# Tuning an antibody Fv against 30S ribosomal protein S23

Our target is 30S ribosomal protein S23 from an unclassified Mesotoga.

Target sequence: MSTSYKDLHVWQLSMDYVTEIYKLTRDFPDYEKYGLGSQLQRSAVSIPSNIAEGSGRQHRKEFIQFLYLARGSLLESLTQLAIANRLGYINDCSLESTENVGTKINMMINKLISSLKKPGL

Starting Fv, with heavy chain (HC) and light chain (LC) each numbered sequentially: VH: QVQLVQSGSELKKPGASVKVSCKASEYTFTSRSMNWVKQAPGQGFEWMGWINTYAGRPTYAQGFTGRFVFSLDTSVSTAYLQISSLKAEDTATYYCANLVTKGKAYWGQGTTVTVSS VL: DVVMTQTPPSLPVNPGEPASISCRSSQSLPEEYAINGLHWYLQKPGQSPQLLIYKASNRASGVPDRFSGSGSGTDFTLKISWVEAEDVGVYFCSQDYLNPITFGGGTKLEIK

A model of the two together, with the target as the first chain:
């Protein structure tokens, strides 16, 4: 029953994004493991978590609400990535590659929201 | 187009120091990281680390955490590599580079440091 | 560290013939999300490296169509559909997916 969210491409891509975030934060200075590193990991994990939770709700409106939460978490993580790059924790190539995946997730979330907003009766 | 122009080759004795410069032009210096790469004679490339040109924070690869210092002078759009207590194994060509971003990569012409007694 | 194993180390080729160079990574380099950090460079004699292929299969600006890249995961290939005299030099792959950035050992392409 609840495994249907694992078939969503946006959930699958968000899981890959989380994996990437954990790889990047591994190289952060030790003093950031409880700071920016932890914050970035939490915001990234929230993306697929909200997608999965929303998919388990009975109403389209609830799913849409959780998709907006997932998108909010995505934007938070992208901001934290930009901060990490400015602080010198991740290089320009890593930032670009991760932002490209984030852009794909954003597009998928928006498309799913639009699909759910279509007038049902 | 981006240009990275390095200082001239150097002949040094063991125990001396060298400071290689890399002057950037044709782009906003603080918008791209500067990487340093070592190529020993007859060998492949070894990434030494990078410096974030916005924050000035260096990151060194393992093996380059002691005698090697990356620094900047943003007023003249220049990055520096300083190697102290030179050893024979430091004999190499050193490159500064903007590595791949948006399908482009730029390398300096290289600076050969020769350490000879 | 991601070890990049490049073969062959030397590649003598007659002008006009195809050439193929292999690069194998010790860890998978994901492709489907534009995170593939596998690149190919050419260092011509006496010159600094120049980018040929980025993200496994994309030609850099000004690179002739006879150069192509392919591969995914751990196995990557650079192909030259016909070799010209100006192609002489050392070819190497690099990965910038995980720190430290690492390079293949190089392939010296020579005209017979």
């Amino acid at each position: 029953m609840s495994t249907s969210y694992k078939d969503l491409h946006v959930w699958q891509l968000s899981m890959d994004y989380v994996t990437e975030i954990y790889k990047l934060t591994r190289d952060f200075p030790d003093y950031e493991k409880y700071g920016l590193g932890s914050q970035l990991q939490r915001s990234a994990v929230s993306i697929p978590s909200n997608i999965a939770e929303g998919s388990g709700r009975q109403h389209r409106k609830e799913f849409i609400q959780f998709l907006y939460l997932a998108r909010g978490s995505l934007l938070e993580s992208l901001t934290q990535l930009a901060i990490a790059n400015r602080l010198g924790y991740i290089n320009d190539c890593s930032l670009e590659s991760t932002e490209n995946v984030g852009t794909k997730i954003n597009m998928m979330i928006n498309k799913l929201i639009s699909s759910l907003k279509k007038p049902g009766l | 187009q981006v240009q990275l122009v390095q200082s001239g080759s150097e002949l040094k004795k063991p125990g001396a120091s060298v400071k290689v410069s890399c002057k950037a032009s044709e782009y906003t210096f603080t918008s791209r990281s500067m990487n340093w790469v070592k190529q020993a004679p007859g060998q492949g490339f070894e990434w030494m680390g990078w410096i974030n040109t916005y924050a000035g924070r260096p990151t060194y690869a393992q093996g380059f955490t002691g005698r090697f210092v990356f620094s900047l002078d943003t007023s003249v759009s220049t990055a520096y590599l300083q190697i102290s207590s030179l050893k024979a194994e430091d004999t190499a060509t050193y490159y500064c580079a903007n590595l791949v971003t948006k399908g482009k990569a730029y390398w300096g012409q290289g600076t050969t440091v020769t350490v000879s007694s | 560290d991601v070890v990049m194993t490049q073969t062959p180390p030397s590649l003598p080729v007659n002008p006009g013939e195809p050439a193929s160079i292999s690069c194998r990574s010790s860890q998978s380099l994901p492709e489907e999300y534009a995170i593939n950090g596998l690149h190919w460079y050419l260092q011509k004699p006496g010159q600094s490296p120049q980018l040929l292929i980025y993200k496994a299969s994309n030609r850099a600006s000004g690179v002739p169509d006879r150069f192509s890249g392919s591969g995914s995961g751990t196995d990557f290939t650079l192909k030259i559909s016909w070799v010209e005299a100006e192609d002489v030099g050392v070819y190497f792959c690099s990965q910038d997916y995980l720190n430290p950035i690492t390079f293949g050992g190089g392939t010296k392409l020579e005209i017979k």

Every structure and every effect on binding we discuss is computed, not measured.

## Trial 1: HC T to R at position 101, LC E to Q at position 32

We begin by adding a positive charge to CDR-H3 and removing a negative one from CDR-L1. Our parent, meaning the best design so far, is the starting Fv. It has no reliable placement on the target, so the old residues have no known partners.

This variant is predicted to bind worse. It is not reliably placed either, so contacts cannot tell us why. We keep the parent.

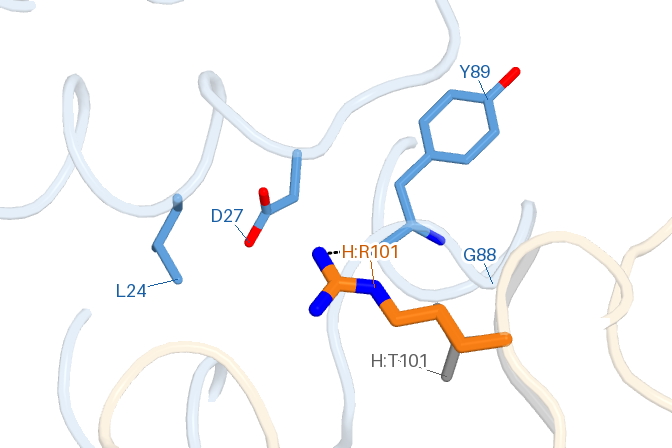
HC T to R at position 101 near target L24, D27, G88 and Y89, with the old binder overlaid on the new pose, the old side chain gray, the new one orange and target residues blue. Dashes in these pictures mark polar contacts in a single prediction; some don't hold up in repeat predictions, and the text doesn't count them.

## Trial 2: HC K to L at position 102

Next, a CDR-H3 lysine with no assignable contacts becomes hydrophobic.

With leucine in place, the binder is expected to hold the target more loosely. The pose remains uncertain and offers no explanation, and we leave this mutation behind.

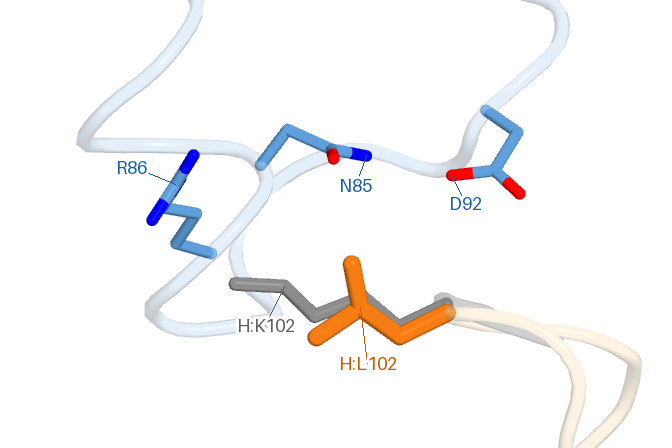
HC K to L at position 102 near target N85, R86 and D92, with the old binder overlaid on the new pose.

## Trial 3: LC D to L at position 96

Now we put leucine into CDR-L3, replacing an aspartate that also has no known partner.

Against the parent, its predicted binding is judged better. A credible pose emerges, with LC L96 resting against target C93 in a helix. That small, largely nonpolar residue plausibly suits leucine better than a carboxylate, which is costly to take out of water. This is our new parent.

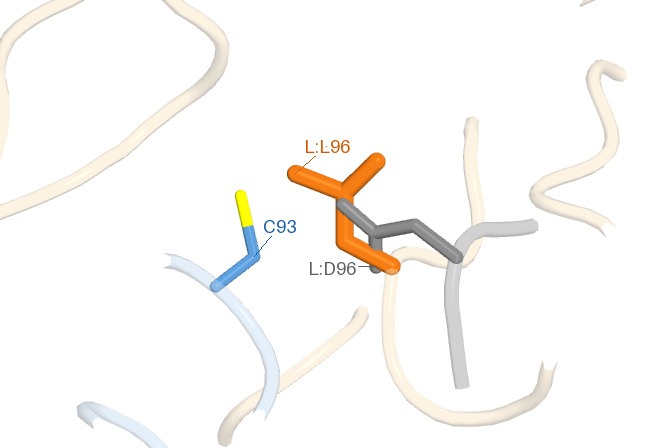
LC D to L at position 96, beside target C93.

## Trial 4: HC Y to G at position 54, LC L to R at position 96

In CDR-H2 we remove a ring that only grazes target R86, and in CDR-L3 we swap the leucine on target C93 for arginine.

Predicted engagement of the target wanes sharply. The pose becomes uncertain again. Returning a charge to LC position 96 is a reasonable suspect, though glycine could also loosen CDR-H2. The parent stays.

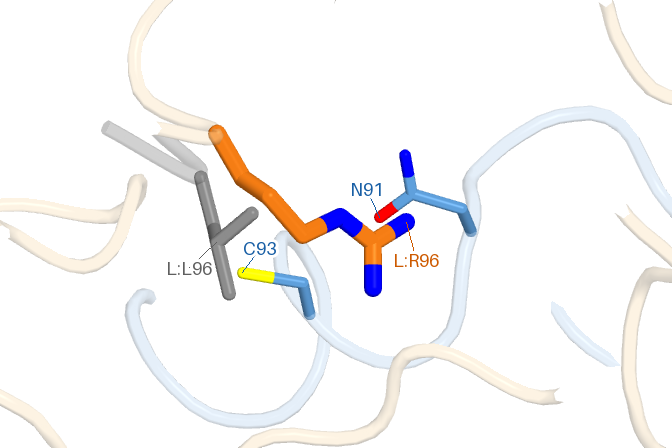
LC L to R at position 96, with target N91 and C93.

## Trial 5: LC L to K at position 96, LC Y to V at position 97

These mutations are neighbors in CDR-L3. The leucine touches target C93, while the tyrosine lies against target E20 and hydrogen bonds to it.

The binder bearing both falls far short of the parent in prediction. No dependable pose survives. Lysine may again put charge where it fits poorly, and valine has no hydroxyl to offer target E20, but we cannot separate the two effects. We drop both.

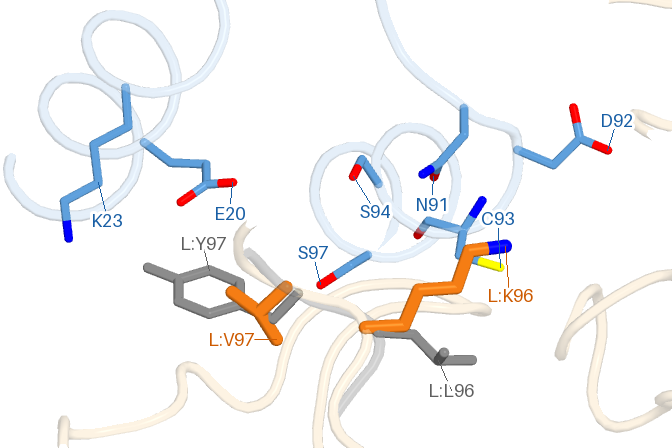
LC Y to V at position 97 and L to K at position 96, overlaid on the earlier pose near target E20, K23, C93 and S94.

## Trial 6: LC L to R at position 29, LC Y to F at position 33

We move to CDR-L1, where the leucine has no lasting target contact and the tyrosine nestles against target D16, Y17, E20, T98 and V101.

Following these mutations, the modelled complex is much more stable. LC R29 forms a salt bridge with target E20, despite the like charge of target K23 nearby. LC F33 keeps all the ring's partners. Elsewhere, HC R32 gains a salt bridge with target D92, and LC N36 hydrogen bonds to the backbone of target S97. The new charge pairs may help, though neither mutation is isolated. We carry both forward.

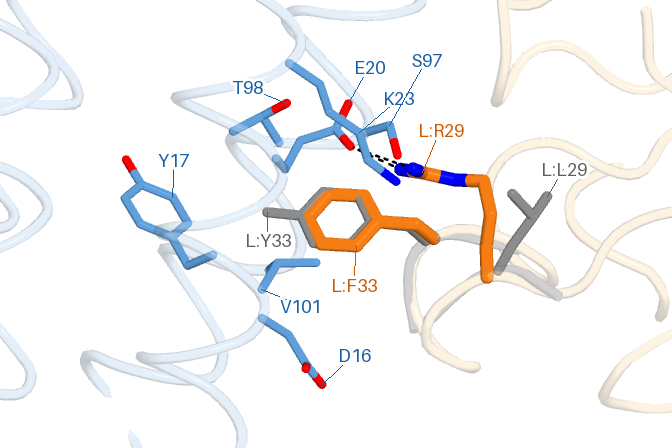
LC Y to F at position 33 and L to R at position 29, with target D16, Y17, E20, K23, T98 and V101.

## Trial 7: LC I to K at position 35

Still in CDR-L1, we place a charge where isoleucine makes no consistent target contact.

This variant is predicted to bind about equally. Lysine finds no steady partner either, which probably explains the tolerance. LC Y97 picks up contacts with target L24 and S94, while the HC R32 salt bridge disappears, so losing that bridge is not necessarily costly. We keep the parent.

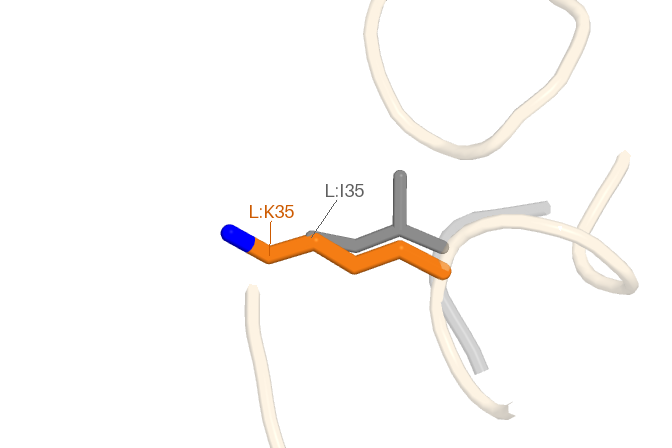
LC I to K at position 35, with no target residue close enough to draw.

## Trial 8: HC R to D at position 57, LC L to I at position 96

Here we reverse the charge of a CDR-H2 arginine lying on target loop residues G88 and Y89, and move the branch point of the leucine on target C93.

With these mutations, the binder is expected to hold the target far more loosely. LC I96 still meets target C93, but HC D57 only brushes target L87. Two CDR-L1 contacts, with target D16 and S97, also vanish. Aspartate may be too short to cover the loop, although isoleucine could share the blame. Neither is kept.

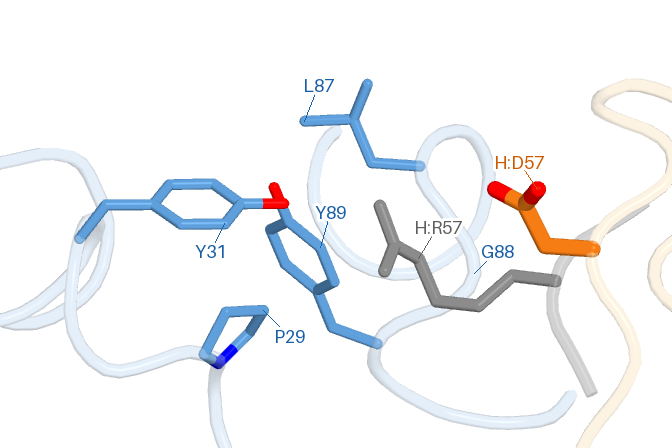
HC R to D at position 57, near target P29, Y31, L87, G88 and Y89.

## Trial 9: HC R to N at position 32, HC S to Y at position 33

Both of these CDR-H1 residues address target D92, the arginine through a salt bridge and the serine through backbone and side-chain hydrogen bonds.

Compared with the parent, predicted binding is judged far worse. HC N32 now hydrogen bonds to target N85, and HC Y33 to the backbone of target N85 and G88 through I90. HC S31 takes up target D92, but HC W50 leaves target G88, and HC T101 leaves target D92 and C93. The bulky ring may disrupt a close fit that its new bonds cannot replace. The parent stands.

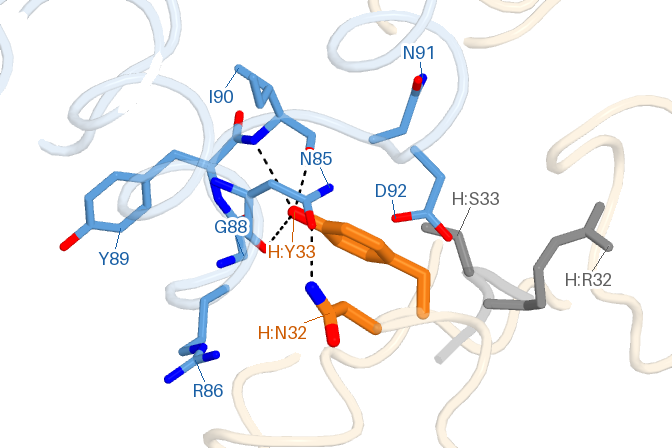
HC S to Y at position 33 and R to N at position 32, with target N85, R86 and G88 through D92.

## Trial 10: HC R to H at position 32, HC R to Q at position 57

Now we replace two arginines, one paired with target D92 and the other covering target G88 and Y89.

Modelled engagement of the target weakens. HC H32 just skims target D92, and HC Q57 just skims target L87 and G88. HC S33 and T101 lose contacts too, though the LC gains hydrogen bonds. Both replacements probably lack arginine's reach, and we keep neither.

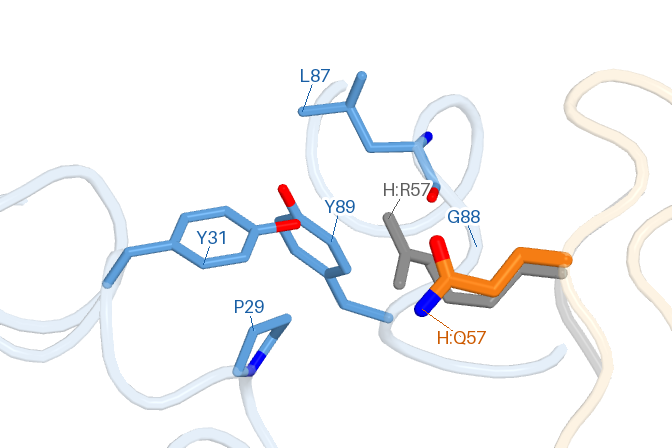
HC R to Q at position 57, near target P29, Y31, L87, G88 and Y89.

## Trial 11: HC N to W at position 52, LC K to Y at position 55

This trial introduces two aromatics. The CDR-H2 asparagine hydrogen bonds to the backbone of target N85 and touches target G88, while the CDR-L2 lysine hardly reaches target N100.

The binder bearing them is predicted to underperform the parent. HC W52 keeps those partners and adds target R86, and LC Y55 hydrogen bonds to target E96 and N100. Yet HC R32 loses its salt bridge, and HC S33 its bond to the backbone of target D92. The extra bulk may shift the binder, so we stay with the parent.

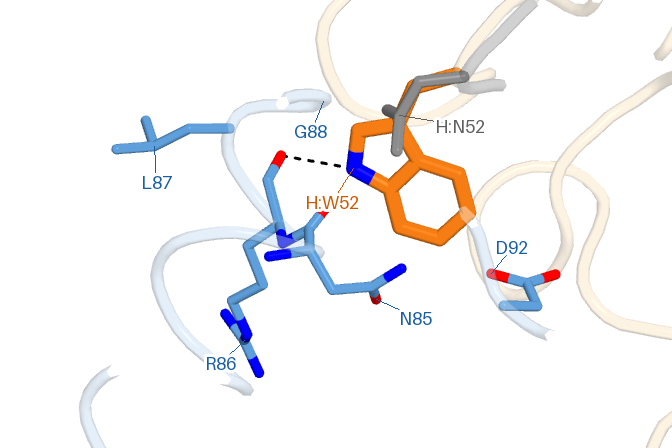
HC N to W at position 52, with target N85, R86, L87, G88 and D92.

## Trial 12: HC A to E at position 55, LC E to Y at position 32

The CDR-H2 alanine sits against target L87. The CDR-L1 glutamate touches target L13 and forms a salt bridge with target K104.

Following these mutations, the computed complex is much less stable. HC E55 lies against target R86 instead. LC Y32 keeps both neighbors but cannot form the salt bridge, and CDR-H1 loosens its hold on target D92. Losing the charge pair and moving off a nonpolar contact could both matter. We discard the pair.

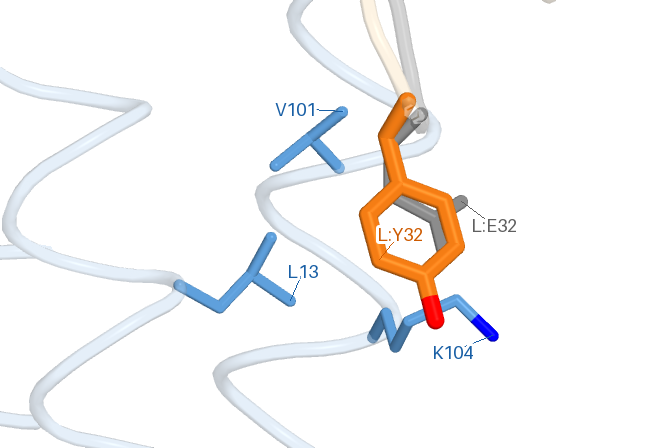
LC E to Y at position 32, with target L13, V101 and K104.

## Trial 13: HC L to I at position 99, LC L to G at position 96

Both leucines face target C93, the CDR-H3 one only marginally and the CDR-L3 one directly.

This variant is predicted to bind worse. HC I99 now contacts target N91, D92 and C93, while LC G96 offers just a backbone hydrogen bond to target N91. HC T101 leaves target C93, and the CDR-H1 hold on target D92 thins again. Isoleucine perhaps cannot make up for the missing LC side chain. The parent remains.

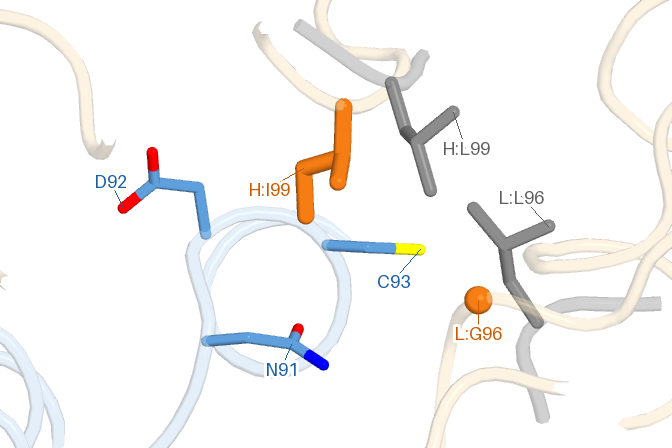
LC L to G at position 96 and HC L to I at position 99, around target N91, D92 and C93.

## Trial 14: HC K to G at position 102, LC P to K at position 100

The CDR-H3 lysine hydrogen bonds to target E96 through its own backbone. The CDR-L3 proline has no regular target partner.

With these mutations, the binder is expected to hold the target far more tightly. HC G102 retains the backbone bond, and LC K100 has no steady partner. The gains lie nearby: LC L98 settles onto target K23 and L24, and LC N99 hydrogen bonds to the backbone of target Y89, although LC F33 leaves target D16. Removing proline may let CDR-L3 reshape, and glycine may ease the fit of CDR-H3. Both enter the new parent, with the credit unresolved.

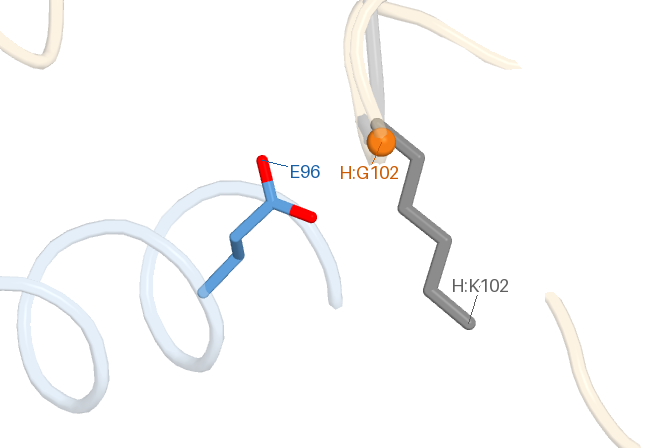
HC K to G at position 102, beside target E96.

## Trial 15: HC A to P at position 55, LC F to Y at position 33

We exchange the alanine on target L87 for proline, and restore the hydroxyl to the ring on target E20, T98 and V101.

Against the parent, predicted binding is judged about equivalent. HC P55 still touches target L87, and LC Y33 keeps target E20 and V101, though not T98. Two contacts elsewhere lapse, with target R86 and S94. Both replacements seem to preserve the essential packing, but the parent stays.

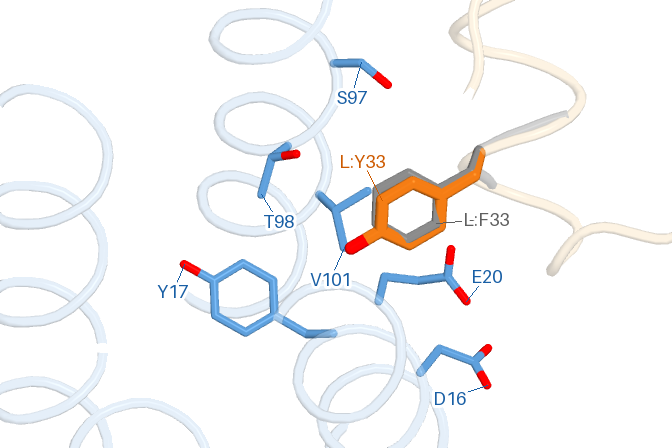
LC F to Y at position 33, with target D16, Y17, E20, S97, T98 and V101.

## Trial 16: HC A to T at position 55, LC L to A at position 96

Here the side chain on target L87 grows and becomes more polar, while the one on target C93 shrinks.

Predicted engagement of the target wanes. Both contacts persist, but HC R32 and S33 lose bonds to target D92, and HC T101 leaves target C93. The same losses accompanied glycine at LC position 96, so leucine's bulk may brace this region, though threonine could contribute. We keep the parent.

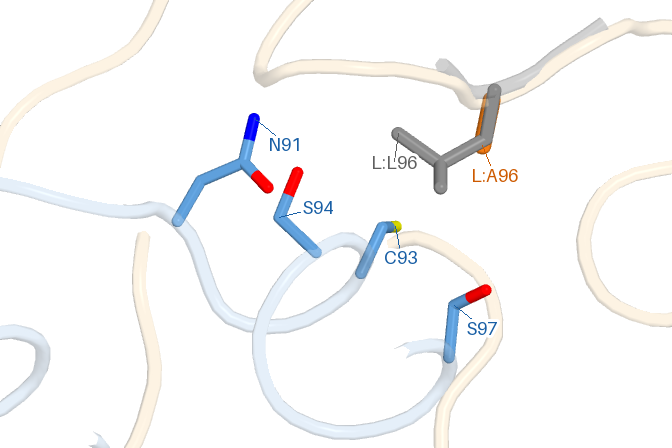
LC L to A at position 96, with target N91, C93, S94 and S97.

## What this target wants from a binder

The best design comes from trial 14, with a confident modelled interface and far better predicted binding than the start. It carries LC L to R at position 29, Y to F at position 33, D to L at position 96 and P to K at position 100, plus HC K to G at position 102.

Final sequence: VH: QVQLVQSGSELKKPGASVKVSCKASEYTFTSRSMNWVKQAPGQGFEWMGWINTYAGRPTYAQGFTGRFVFSLDTSVSTAYLQISSLKAEDTATYYCANLVTGGKAYWGQGTTVTVSS VL: DVVMTQTPPSLPVNPGEPASISCRSSQSRPEEFAINGLHWYLQKPGQSPQLLIYKASNRASGVPDRFSGSGSGTDFTLKISWVEAEDVGVYFCSQLYLNKITFGGGTKLEIK

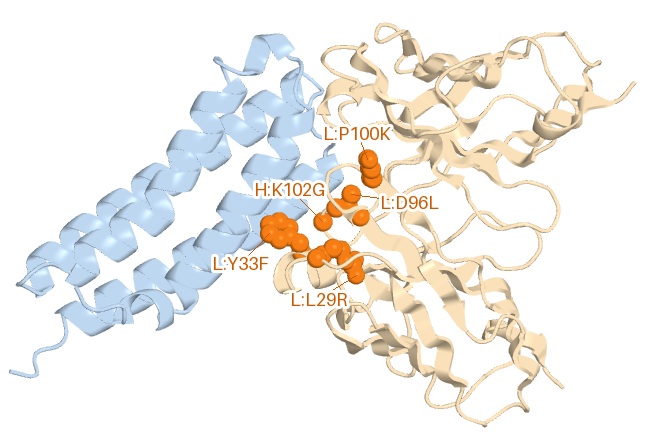
The final complex, with the target pale blue, the binder pale orange and side chains that differ from the start as orange spheres.

The predictions favor leucine at LC position 96, against target C93. This is the only gain traced to a single mutation, and every later variant replacing it fares worse, though always alongside another change.

Around target N85 to D92, they favor close packing and hydrogen bonds. HC R32 and a small, polar HC S33 hold target D92. HC W50, N52 and the long R57 cover the loop at target G88, while a compact nonpolar residue at HC position 55 meets target L87. HC T101 and G102 reach target E96.

Along the target's helices, they favor an aromatic at LC position 33 on target E20 and V101, an acid at LC position 32 for target K104, and LC Y97 hydrogen bonding to target E20 and K23. LC L98 covers target L24, and LC N99 bonds to target Y89, N91 and S94. LC R29 is retained, although its salt bridge is not among the final contacts.

Mostly on the evidence of paired mutations, the predictions disfavor charged or tiny residues at LC position 96, shortening the HC arginines at positions 32 and 57, and bulky rings at HC positions 33 and 52. They favor preserving the fit around target D92 and C93 over simply adding contacts.